The target is a bacterial DNA-binding protein of the MmcQ/YjbR family, from Actinomycetes. Everything reported here, the structures as well as the shifts in binding, is computed; none of it has been measured.

Target sequence: MTPEEVRDHALGKPGAHPDEPWEGDHVAKVVEKIFVFGLGGDSVGVKCGANRAEADEWLHQYPDDATVMAYTGRNGWNTLRIGGAIPDGEILEAIDTSYDLIVSKLPKSKRPS

The binder is a nanobody, a single antibody domain that reaches its target mostly through three loops, CDR1, CDR2 and CDR3. Residues are numbered straight along the chain.

Starting design: EVQLQASGGGLVQAGGSLRLSCAASGRITEHNTVAWFRQAPGKEREFVTAINWFGGRTSYTDSVKGRFTISRDNAKNTVYLEMNSLKPEDTAVYYCATSQRFIYDPSSIMSKIDYWGQGTQVTVSS

The predicted pose of the binder on its target:
Amino acid sequence: MTPEEVRDHALGKPGAHPDEPWEGDHVAKVVEKIFVFGLGGDSVGVKCGANRAEADEWLHQYPDDATVMAYTGRNGWNTLRIGGAIPDGEILEAIDTSYDLIVSKLPKSKRPS
Amino acid sequence: EVQLQASGGGLVQAGGSLRLSCAASGRITEHNTVAWFRQAPGKEREFVTAINWFGGRTSYTDSVKGRFTISRDNAKNTVYLEMNSLKPEDTAVYYCATSQRFIYDPSSIMSKIDYWGQGTQVTVSS
Repeated sequence: MTPEEVRDHALGKPGAHPDEPWEGDHVAKVVEKIFVFGLGGDSVGVKCGANRAEADEWLHQYPDDATVMAYTGRNGWNTLRIGGAIPDGEILEAIDTSYDLIVSKLPKSKRPS
Repeated sequence: EVQLQASGGGLVQAGGSLRLSCAASGRITEHNTVAWFRQAPGKEREFVTAINWFGGRTSYTDSVKGRFTISRDNAKNTVYLEMNSLKPEDTAVYYCATSQRFIYDPSSIMSKIDYWGQGTQVTVSS
């Protein structure tokens, strides 16, 4: 998959919209919360679990293409390389998981669809 | 405790330039984000620009993009705001501010500010 196709998947989630909160940092947000970092780039930052232990399963399975995301890593965020050993479908599932985890922390009245 | 000293304000003609400085007591690198805010008479304080410590990444409000540049000098423990092509609409008291937290999204940065500096007046005459 291309970075553009991955971006389109993320922005297709209900209520998702793009933002550039820092110059050069393209993100996908739902409401006011980021669920994907590095939108349109060769890697994406996503929440891969509710905690570090769940997210570490990615590092064990894909040691060359999954890394702990800087500054957010203890909260279950990883950087996943697109076009490497991680199958495209698993990249898309990781984005969906990140979206669901972020939405689950929103008040029910603010959740999309 | 951190103290912030903003300086470099003054009166300037439209189209002119000013350089503001924000010097911190203690190491500015212990603060993940430094920001400039401004407050015009009768208006609420508004975000102007910010720089984070780790990547030197910047964020600017739309009205100043291309005219203002934020930078830092870690050796001098100082952040600068270069203001070019100044307009009467830029007239305000300018405040520097810091957050010890990593800021992923500067749009909410005001609520995460830990320390505010004293303001410096910038007046742009037409």

In the model, the nanobody sits over a loop of the target centred on Trp22. Thr33 in CDR1, Ala50, Asn52, Arg57 and Ser59 in CDR2, and Ile103 and Pro106 in CDR3 all pack against that one tryptophan. Around it lie polar contacts. Binder Arg57 forms a salt bridge with target Asp25, Thr58 hydrogen-bonds to Glu23, Ser59 bonds to the backbone of Pro21, and Asp105 pairs with Lys29. Further out, binder Phe54 and Phe102 rest on target Tyr71, and Tyr104 packs on Phe37 and Thr72.

Each trial below changes the best design so far. If predicted binding improves, all of its substitutions are carried forward; if not, all are dropped.

Q: The first trial is D105N + P106D, side by side in CDR3. Asp105 forms a salt bridge with target Lys29 and packs on Pro21, though it also sits near the like-charged Asp19. Pro106 packs on target Pro21 and Trp22. Does binding survive D105N + P106D intact?

A: No, it is predicted to weaken, and by a large margin. The model no longer settles on a trustworthy arrangement, so there are no new contacts to read. A likely factor is charge: asparagine is neutral and cannot keep the salt bridge to Lys29. The original pair stays.

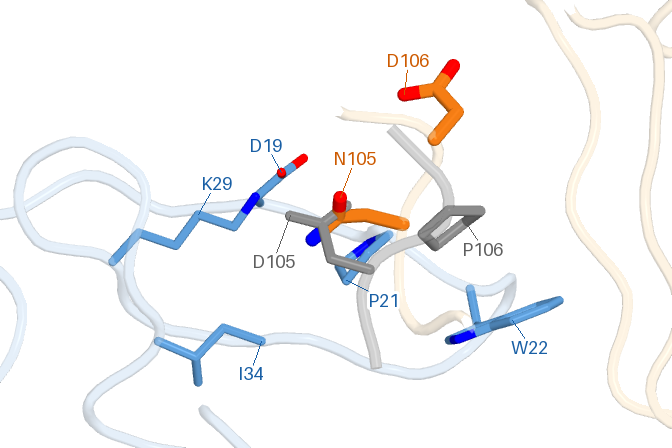
D105N and P106D laid onto the earlier design's pose, with the old side chains in gray, the new ones in orange and target residues Asp19, Pro21, Trp22, Lys29 and Ile34 in blue. These views use one predicted model apiece and draw its polar contacts as dashes; a bond that most other predictions lack is treated as absent in the text.

Q: Now F54Y + Y104D. Phe54, in CDR2, packs on target Tyr71. Tyr104, in CDR3, packs on Phe37 and Thr72, bonds through its side chain to the backbone of Tyr71, and bonds through its own backbone to Trp22. Assume both substitutions were introduced. Is binding to the target predicted to drop?

A: No, it is predicted to rise, and both are carried forward. Tyr54 still packs on target Tyr71. Asp104 keeps the backbone bond to Trp22 and now packs on Ile34 and Phe37, giving up the contacts with Tyr71 and Thr72. The smaller, charged aspartate may suit this spot because the target's Arg74 is close by, but the two substitutions came together and can't be credited separately.

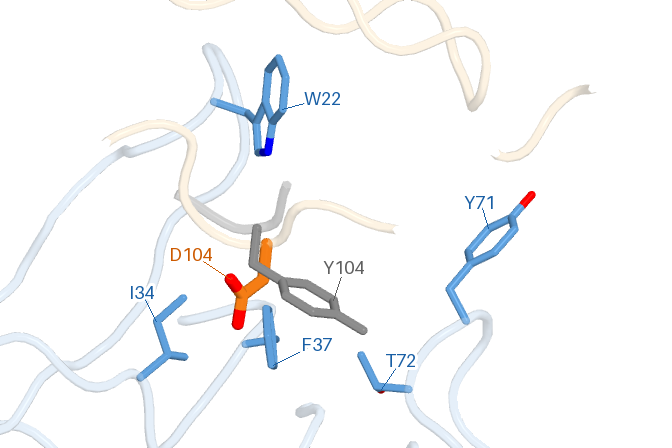
Y104D beside target residues Trp22, Ile34, Phe37, Tyr71 and Thr72.

Q: The next trial is N52D + Y54L + S99V + F102W. Asn52 packs on target Trp22, and Tyr54 on Tyr71. Ser99, in CDR3, has no steady contact with the target. Phe102 packs on Tyr71 and Thr72. Would you expect these four to destabilise the binder–target complex?

A: No, the complex is likely stabilised, and all four are kept. Curiously, the contact list gets shorter. Asp52 only grazes Trp22, Leu54 and Val99 touch nothing steadily, and Asp104 lets go of Ile34. Trp102 does hold on to Tyr71, and its larger aromatic surface could help there. The contacts alone don't explain the gain.

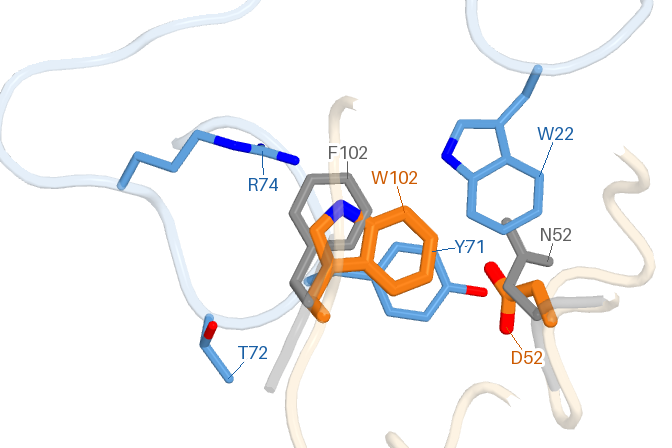
F102W and N52D, with target residues Trp22, Tyr71, Thr72 and Arg74.

Q: V34F + W53L changes two positions, Val34 in CDR1 and Trp53 in CDR2, that have no steady contact with the target. Is this variant an improvement over the best design so far?

A: Yes, a predicted improvement, so both are carried forward. Neither Phe34 nor Leu53 gains a steady target contact, and the backbone bond from Asp104 to Trp22 disappears. Nothing at the interface accounts for the result. An effect within the nanobody itself is possible, but the contacts can't show it.

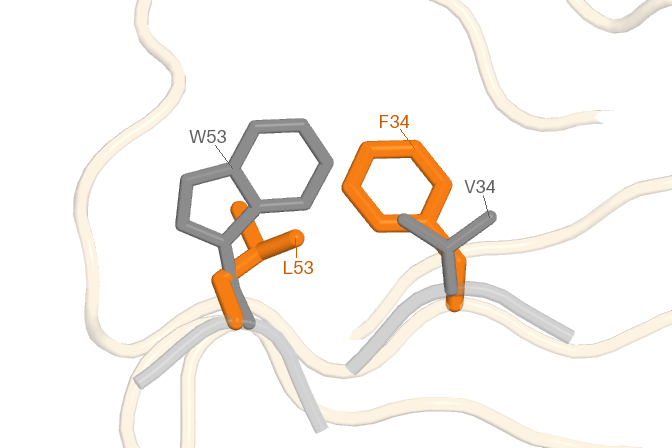
V34F and W53L, with no target residue close enough to be drawn.

Q: I103Y + D104T comes next. Ile103 packs on target Trp22 and bonds to it through its backbone. Asp104 packs on Phe37 and is now modelled in a salt bridge with Arg74. Up, down, or flat: where does binding go?

A: Down, and the predicted fall is large. Tyr103 keeps its backbone bond to Trp22 but loses the packing, and Thr33 comes off Trp22 too. Thr104 still packs on Phe37 and its backbone bonds to Trp22, while Asp52 picks up packing on Trp22. Those gains don't make up the difference. Threonine carries no charge, so the loss of the Arg74 salt bridge probably contributes. Ile103 and Asp104 stay.

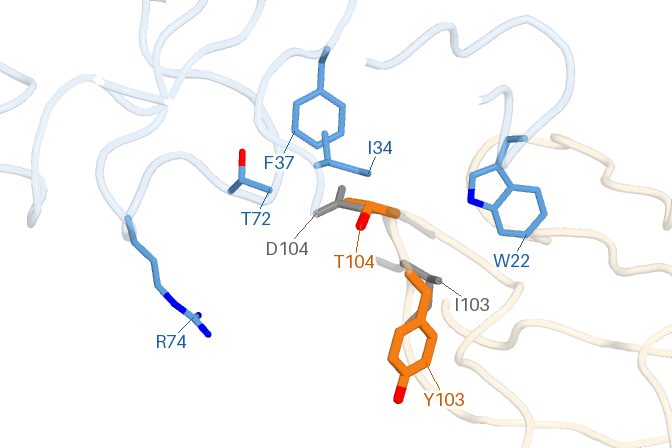
D104T and I103Y, with target residues Trp22, Ile34, Phe37, Thr72 and Arg74.

Q: In A50M + W102M, methionine replaces both Ala50, which packs on target Trp22 from CDR2, and Trp102, which packs on Tyr71 from CDR3. Does this variant gain or lose affinity for the target?

A: It is predicted to lose affinity, heavily. Both methionines still touch the residues their predecessors touched, but Thr33 and Ile103 no longer pack on Trp22. Methionine is much bulkier than alanine, so it may be crowding its neighbours around that tryptophan. Both substitutions are dropped.

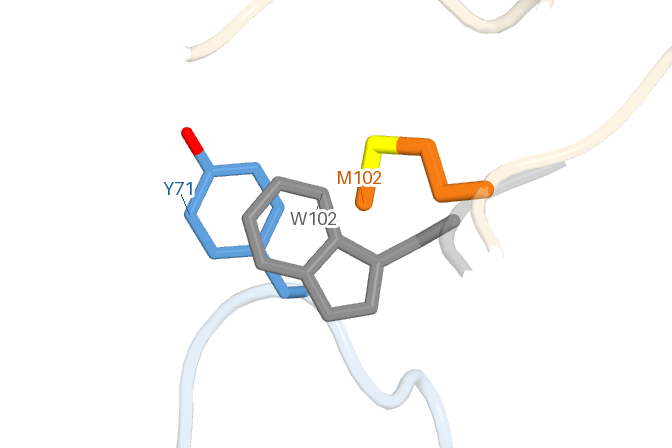
W102M beside target residue Tyr71.

Q: R57K + T58V + S59T + D104E makes four conservative-looking swaps. Arg57 packs on target Trp22 and pairs with Asp25. Thr58 bonds to Glu23 through both backbone and side chain. Ser59 packs on Trp22 and bonds to the backbone of Pro21. Asp104 packs on Phe37 and pairs with Arg74. Does binding survive intact?

A: No, the prediction is a much weaker binder, with no dependable placement on the target. Lysine and glutamate preserve the charges, so charge alone is evidently not enough. Valine, though, cannot hydrogen-bond through its side chain as Thr58 does, which may be part of the trouble. The best design so far is unchanged.

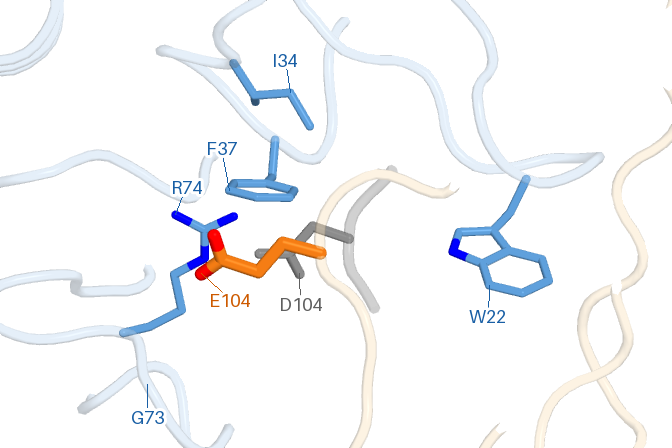
D104E laid onto the earlier design's pose, with target residues Trp22, Ile34, Phe37, Gly73 and Arg74.

Q: A50L + P106L puts leucine at two positions facing target Trp22. Ala50 packs on it, and Pro106 packs on it and on Pro21. Assume both were introduced. Is binding predicted to drop?

A: Yes, predicted to drop, and a long way. The model can't place this variant with any assurance. Both leucines are greasy enough for the surroundings, so size is the likelier problem, particularly in place of small Ala50. Alanine and proline remain.

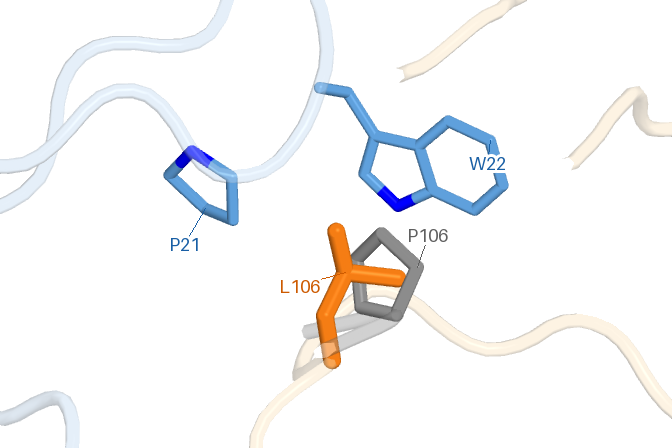
P106L laid onto the earlier design's pose, with target residues Pro21 and Trp22.

Q: In R57Q + W102F, Arg57 starts out packed on target Trp22 and paired with Asp25, while Trp102 packs on Tyr71. Would you expect the pair to destabilise the complex?

A: Yes, the complex is likely destabilised, and severely, with no reliable pose to inspect. Glutamine is neutral, so the salt bridge to Asp25 cannot form. Phenylalanine at 102 is still aromatic but smaller than tryptophan; how much each swap costs can't be separated. Neither is kept.

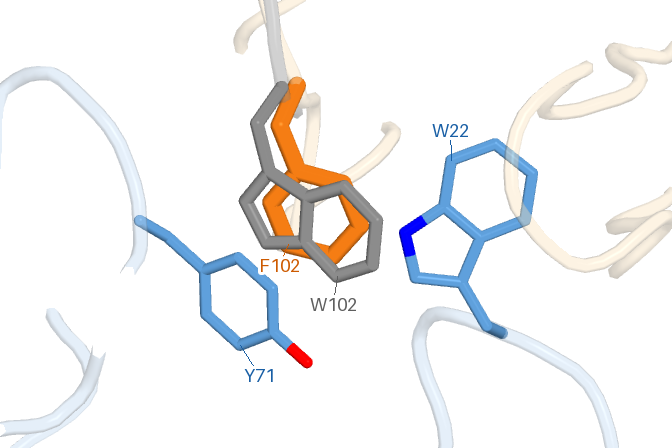
W102F laid onto the earlier design's pose, with target residues Trp22 and Tyr71.

Q: T33S + I103V trims two side chains slightly. Thr33 packs on target Trp22; Ile103 packs there as well and bonds to it through its backbone. Is this variant an improvement over the best design so far?

A: No, it's a step backward in the prediction, a plain one. Val103 keeps both of its predecessor's contacts, and Asp104 even regains a backbone bond to Trp22. Ser33, however, hardly meets the tryptophan. Serine has one methyl group fewer than threonine, which may leave too little to pack with. Thr33 and Ile103 stay.

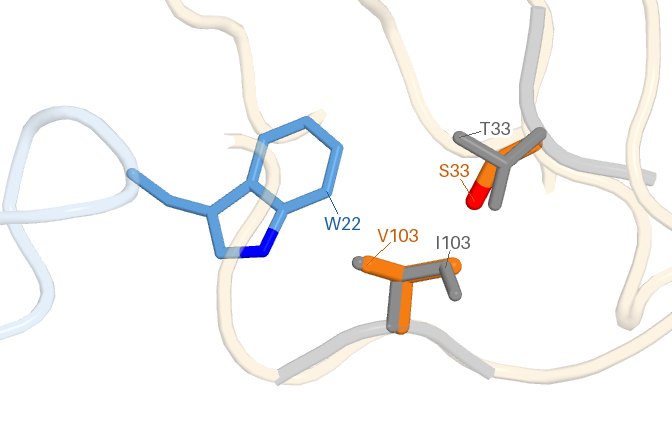
I103V and T33S, with target residue Trp22.

Q: W102K + I103L alters neighbours in CDR3. Trp102 packs on target Tyr71, and Ile103 packs on Trp22 while bonding to it through its backbone. Up, down, or flat?

A: Down, by a wide predicted margin. Lys102 still lies against Tyr71, and Leu103 keeps the backbone bond but no longer packs on Trp22. Lysine offers no aromatic ring to set against Tyr71, a plausible part of the loss. The best design so far stands.

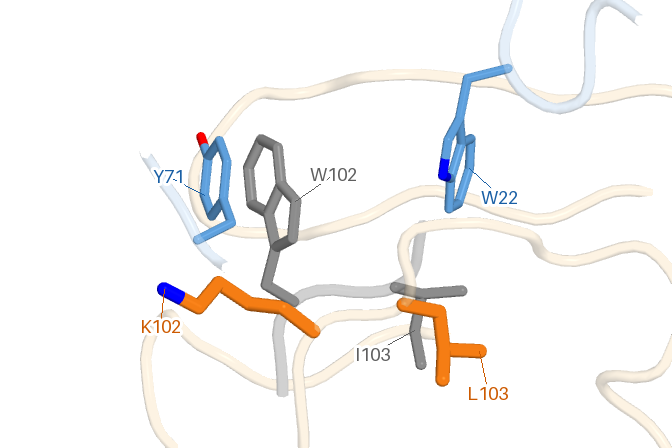
I103L and W102K, with target residues Trp22 and Tyr71.

Q: T33S + I51V + T58L + D104G spans all three loops. Thr33 packs on target Trp22, and Ile51 just grazes it. Thr58 bonds to Glu23 through backbone and side chain. Asp104 packs on Phe37 and pairs with Arg74. Does the variant gain or lose affinity?

A: It loses a great deal of affinity, according to the model. Ser33 has no steady contact, and Val51 grazes Trp22 as before. Leu58 keeps only the backbone pairing with Glu23. Gly104 gains a backbone bond to Trp22 but, having no side chain, cannot hold Phe37 or Arg74. Those missing side-chain contacts fit the drop, and all four substitutions are discarded.

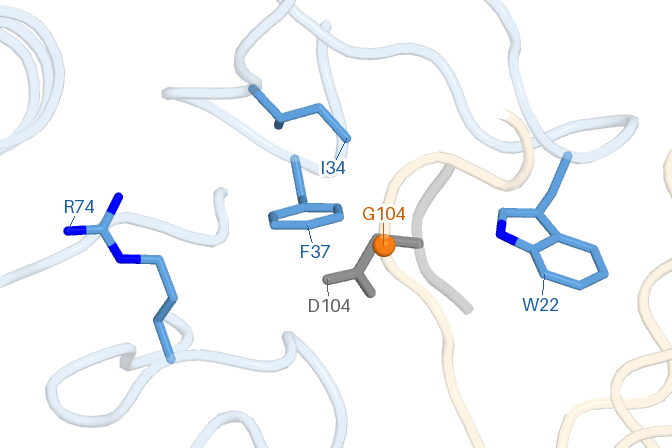
D104G, with target residues Trp22, Ile34, Phe37 and Arg74.

Q: Consider I51L + D52S + I103W + P106R. Ile51 and Asp52 both only graze target Trp22. Ile103 packs on it and bonds to it through its backbone, and Pro106 packs on it and on Pro21. Does binding survive intact?

A: No, it is expected to weaken greatly, and no convincing pose emerges. Tryptophan and arginine are both far larger than the residues they replace, which could be hard to accommodate against Trp22. With four changes at once, that remains a guess. None is carried forward.

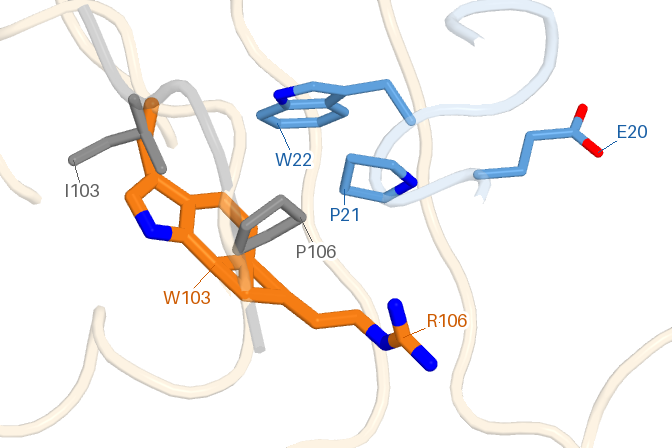
P106R and I103W laid onto the earlier design's pose, with target residues Glu20, Pro21 and Trp22.

Q: A50S + I51W + R57Y + D105Q touches four positions. Ala50 packs on target Trp22, and Ile51 grazes it. Arg57 packs there too and pairs with Asp25. Asp105 packs on Pro21 and pairs with Lys29, close to Asp19. Assume all four were introduced. Is binding predicted to drop?

A: Yes, predicted to drop sharply, without a pose worth trusting. Tyrosine and glutamine are both uncharged here, so the salt bridges to Asp25 and Lys29 would go together. That is the simplest likely reason, and the original four residues remain.

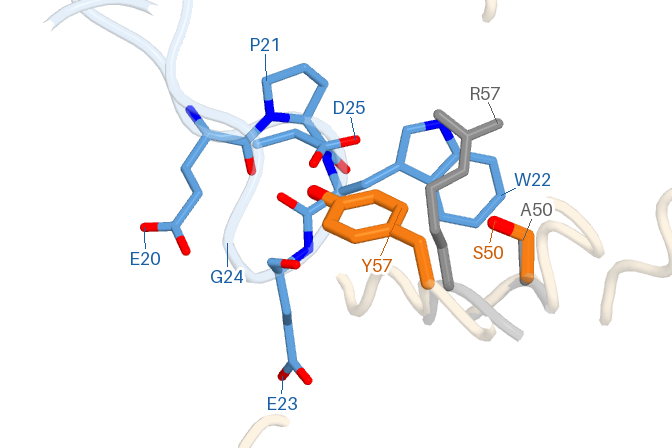
R57Y and A50S laid onto the earlier design's pose, with target residues Glu20, Pro21, Trp22, Glu23, Gly24 and Asp25.

Q: D52T + D104F removes two acidic residues. Asp52 only grazes target Trp22, while Asp104 packs on Phe37 and pairs with Arg74. Would you expect this to destabilise the complex?

A: Yes, the complex is likely destabilised, again by a large amount, and the model finds no firm binding arrangement. Phenylalanine might seem a natural partner for Phe37, but it cannot pair with Arg74, and that may matter more. Both aspartates are retained.

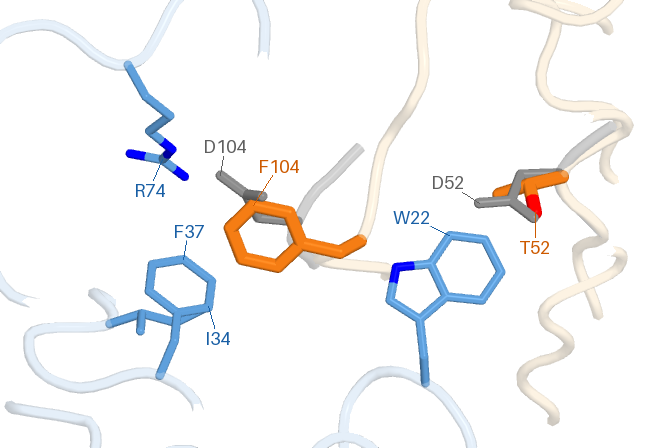
D104F and D52T laid onto the earlier design's pose, with target residues Trp22, Ile34, Phe37 and Arg74.

Q: T58N + D105H swaps one polar residue for another and an acid for histidine. Thr58 bonds to target Glu23 through backbone and side chain. Asp105 packs on Pro21 and pairs with Lys29, near Asp19. Is this an improvement over the best design so far?

A: No, it's a step backward, and a big one by prediction, with the pose left unresolved. Histidine has no negative charge to offer Lys29, which probably hurts. Asparagine's share is unclear. Thr58 and Asp105 stay.

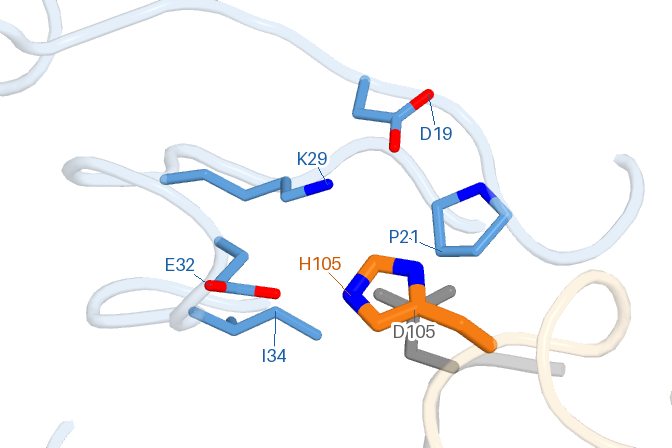
D105H, with target residues Asp19, Pro21, Lys29, Glu32 and Ile34.

Q: R57N + T58I changes adjacent CDR2 residues. Arg57 packs on target Trp22 and pairs with Asp25; Thr58 bonds to Glu23 through backbone and side chain. Up, down, or flat?

A: Down, and far down in the prediction, with no pose that can be relied on. Asparagine is short and neutral, and isoleucine's side chain cannot hydrogen-bond, so the polar contacts with Asp25 and Glu23 would both suffer. The pair is rejected.

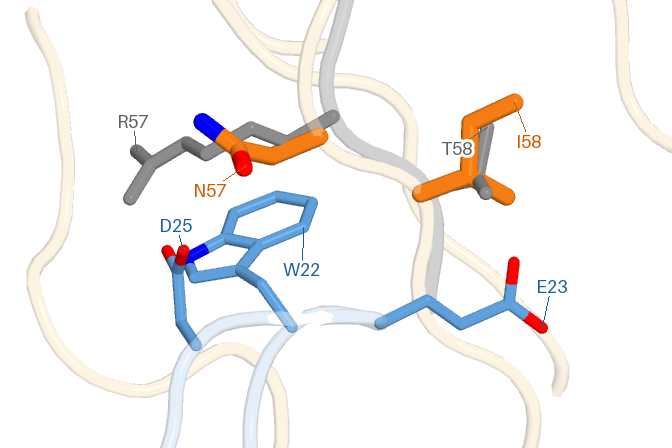
R57N and T58I laid onto the earlier design's pose, with target residues Trp22, Glu23 and Asp25.

Q: I103V + P106F works on the CDR3 side of target Trp22. Ile103 packs on it and bonds to it through its backbone, and Pro106 packs on it and on Pro21. Does the variant gain or lose affinity?

A: It is predicted to lose affinity, by a large margin, and the modelled complex is too uncertain to interpret. Phenylalanine is much bulkier than proline and may not fit beside Pro21 and Trp22. Ile103 and Pro106 keep their places.

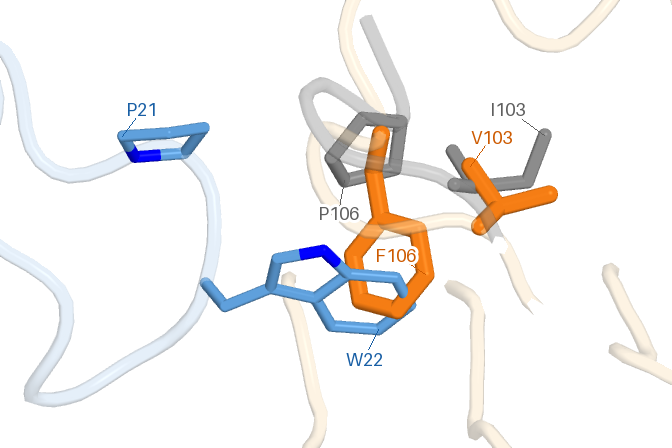
I103V and P106F laid onto the earlier design's pose, with target residues Pro21 and Trp22.

The overall best is therefore the design that emerged from V34F + W53L. It differs from the start by V34F, N52D, W53L, F54L, S99V, F102W and Y104D, and is predicted to bind far better, with a confidently modelled interface.

Final design: EVQLQASGGGLVQAGGSLRLSCAASGRITEHNTFAWFRQAPGKEREFVTAIDLLGGRTSYTDSVKGRFTISRDNAKNTVYLEMNSLKPEDTAVYYCATVQRWIDDPSSIMSKIDYWGQGTQVTVSS

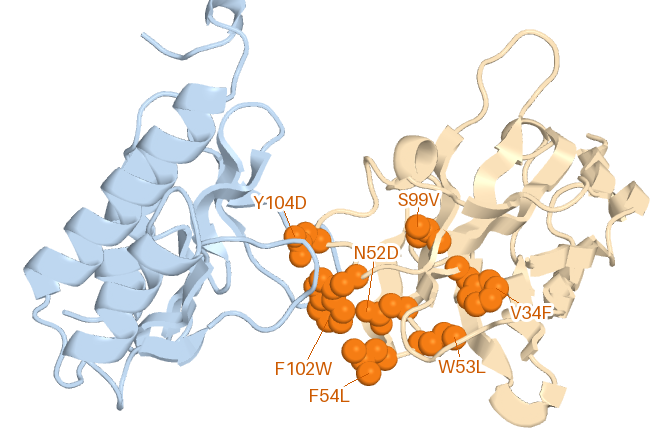
The whole final complex, with the target in pale blue, the binder in pale orange and the side chains that differ from the start as orange spheres.

What does this target want from a binder? Every trial combined substitutions, so these are leanings in the predictions rather than isolated effects.

The centre is target Trp22, and the predictions favor a close-fitting, mostly small or compact set of residues around it: Thr33, Ala50, Ile103 and Pro106. Larger replacements at 50 and 106 appear only in losing variants, but so do serine at 33 and 50 and valine at 103, so shrinking or adding polarity is no safe alternative.

Around that centre, charge and hydrogen bonding seem to matter. Keep arginine at 57 for Asp25, threonine at 58 for Glu23, and aspartate at 105 for Lys29; every replacement tried at these positions came with a large predicted loss. Ser59 was changed only once, in a crowded trial, so its case is weaker. At 104, aspartate arrived with a gain and later paired with Arg74, while threonine, glutamate, glycine and phenylalanine all featured in losses.

At 102, favor a broad aromatic such as tryptophan against target Tyr71; methionine and lysine kept that contact and still came out behind. Finally, don't judge by contacts alone. The changes at 34, 53, 54 and 99 ended with no steady touch on the target, yet they belong to the variants predicted to improve.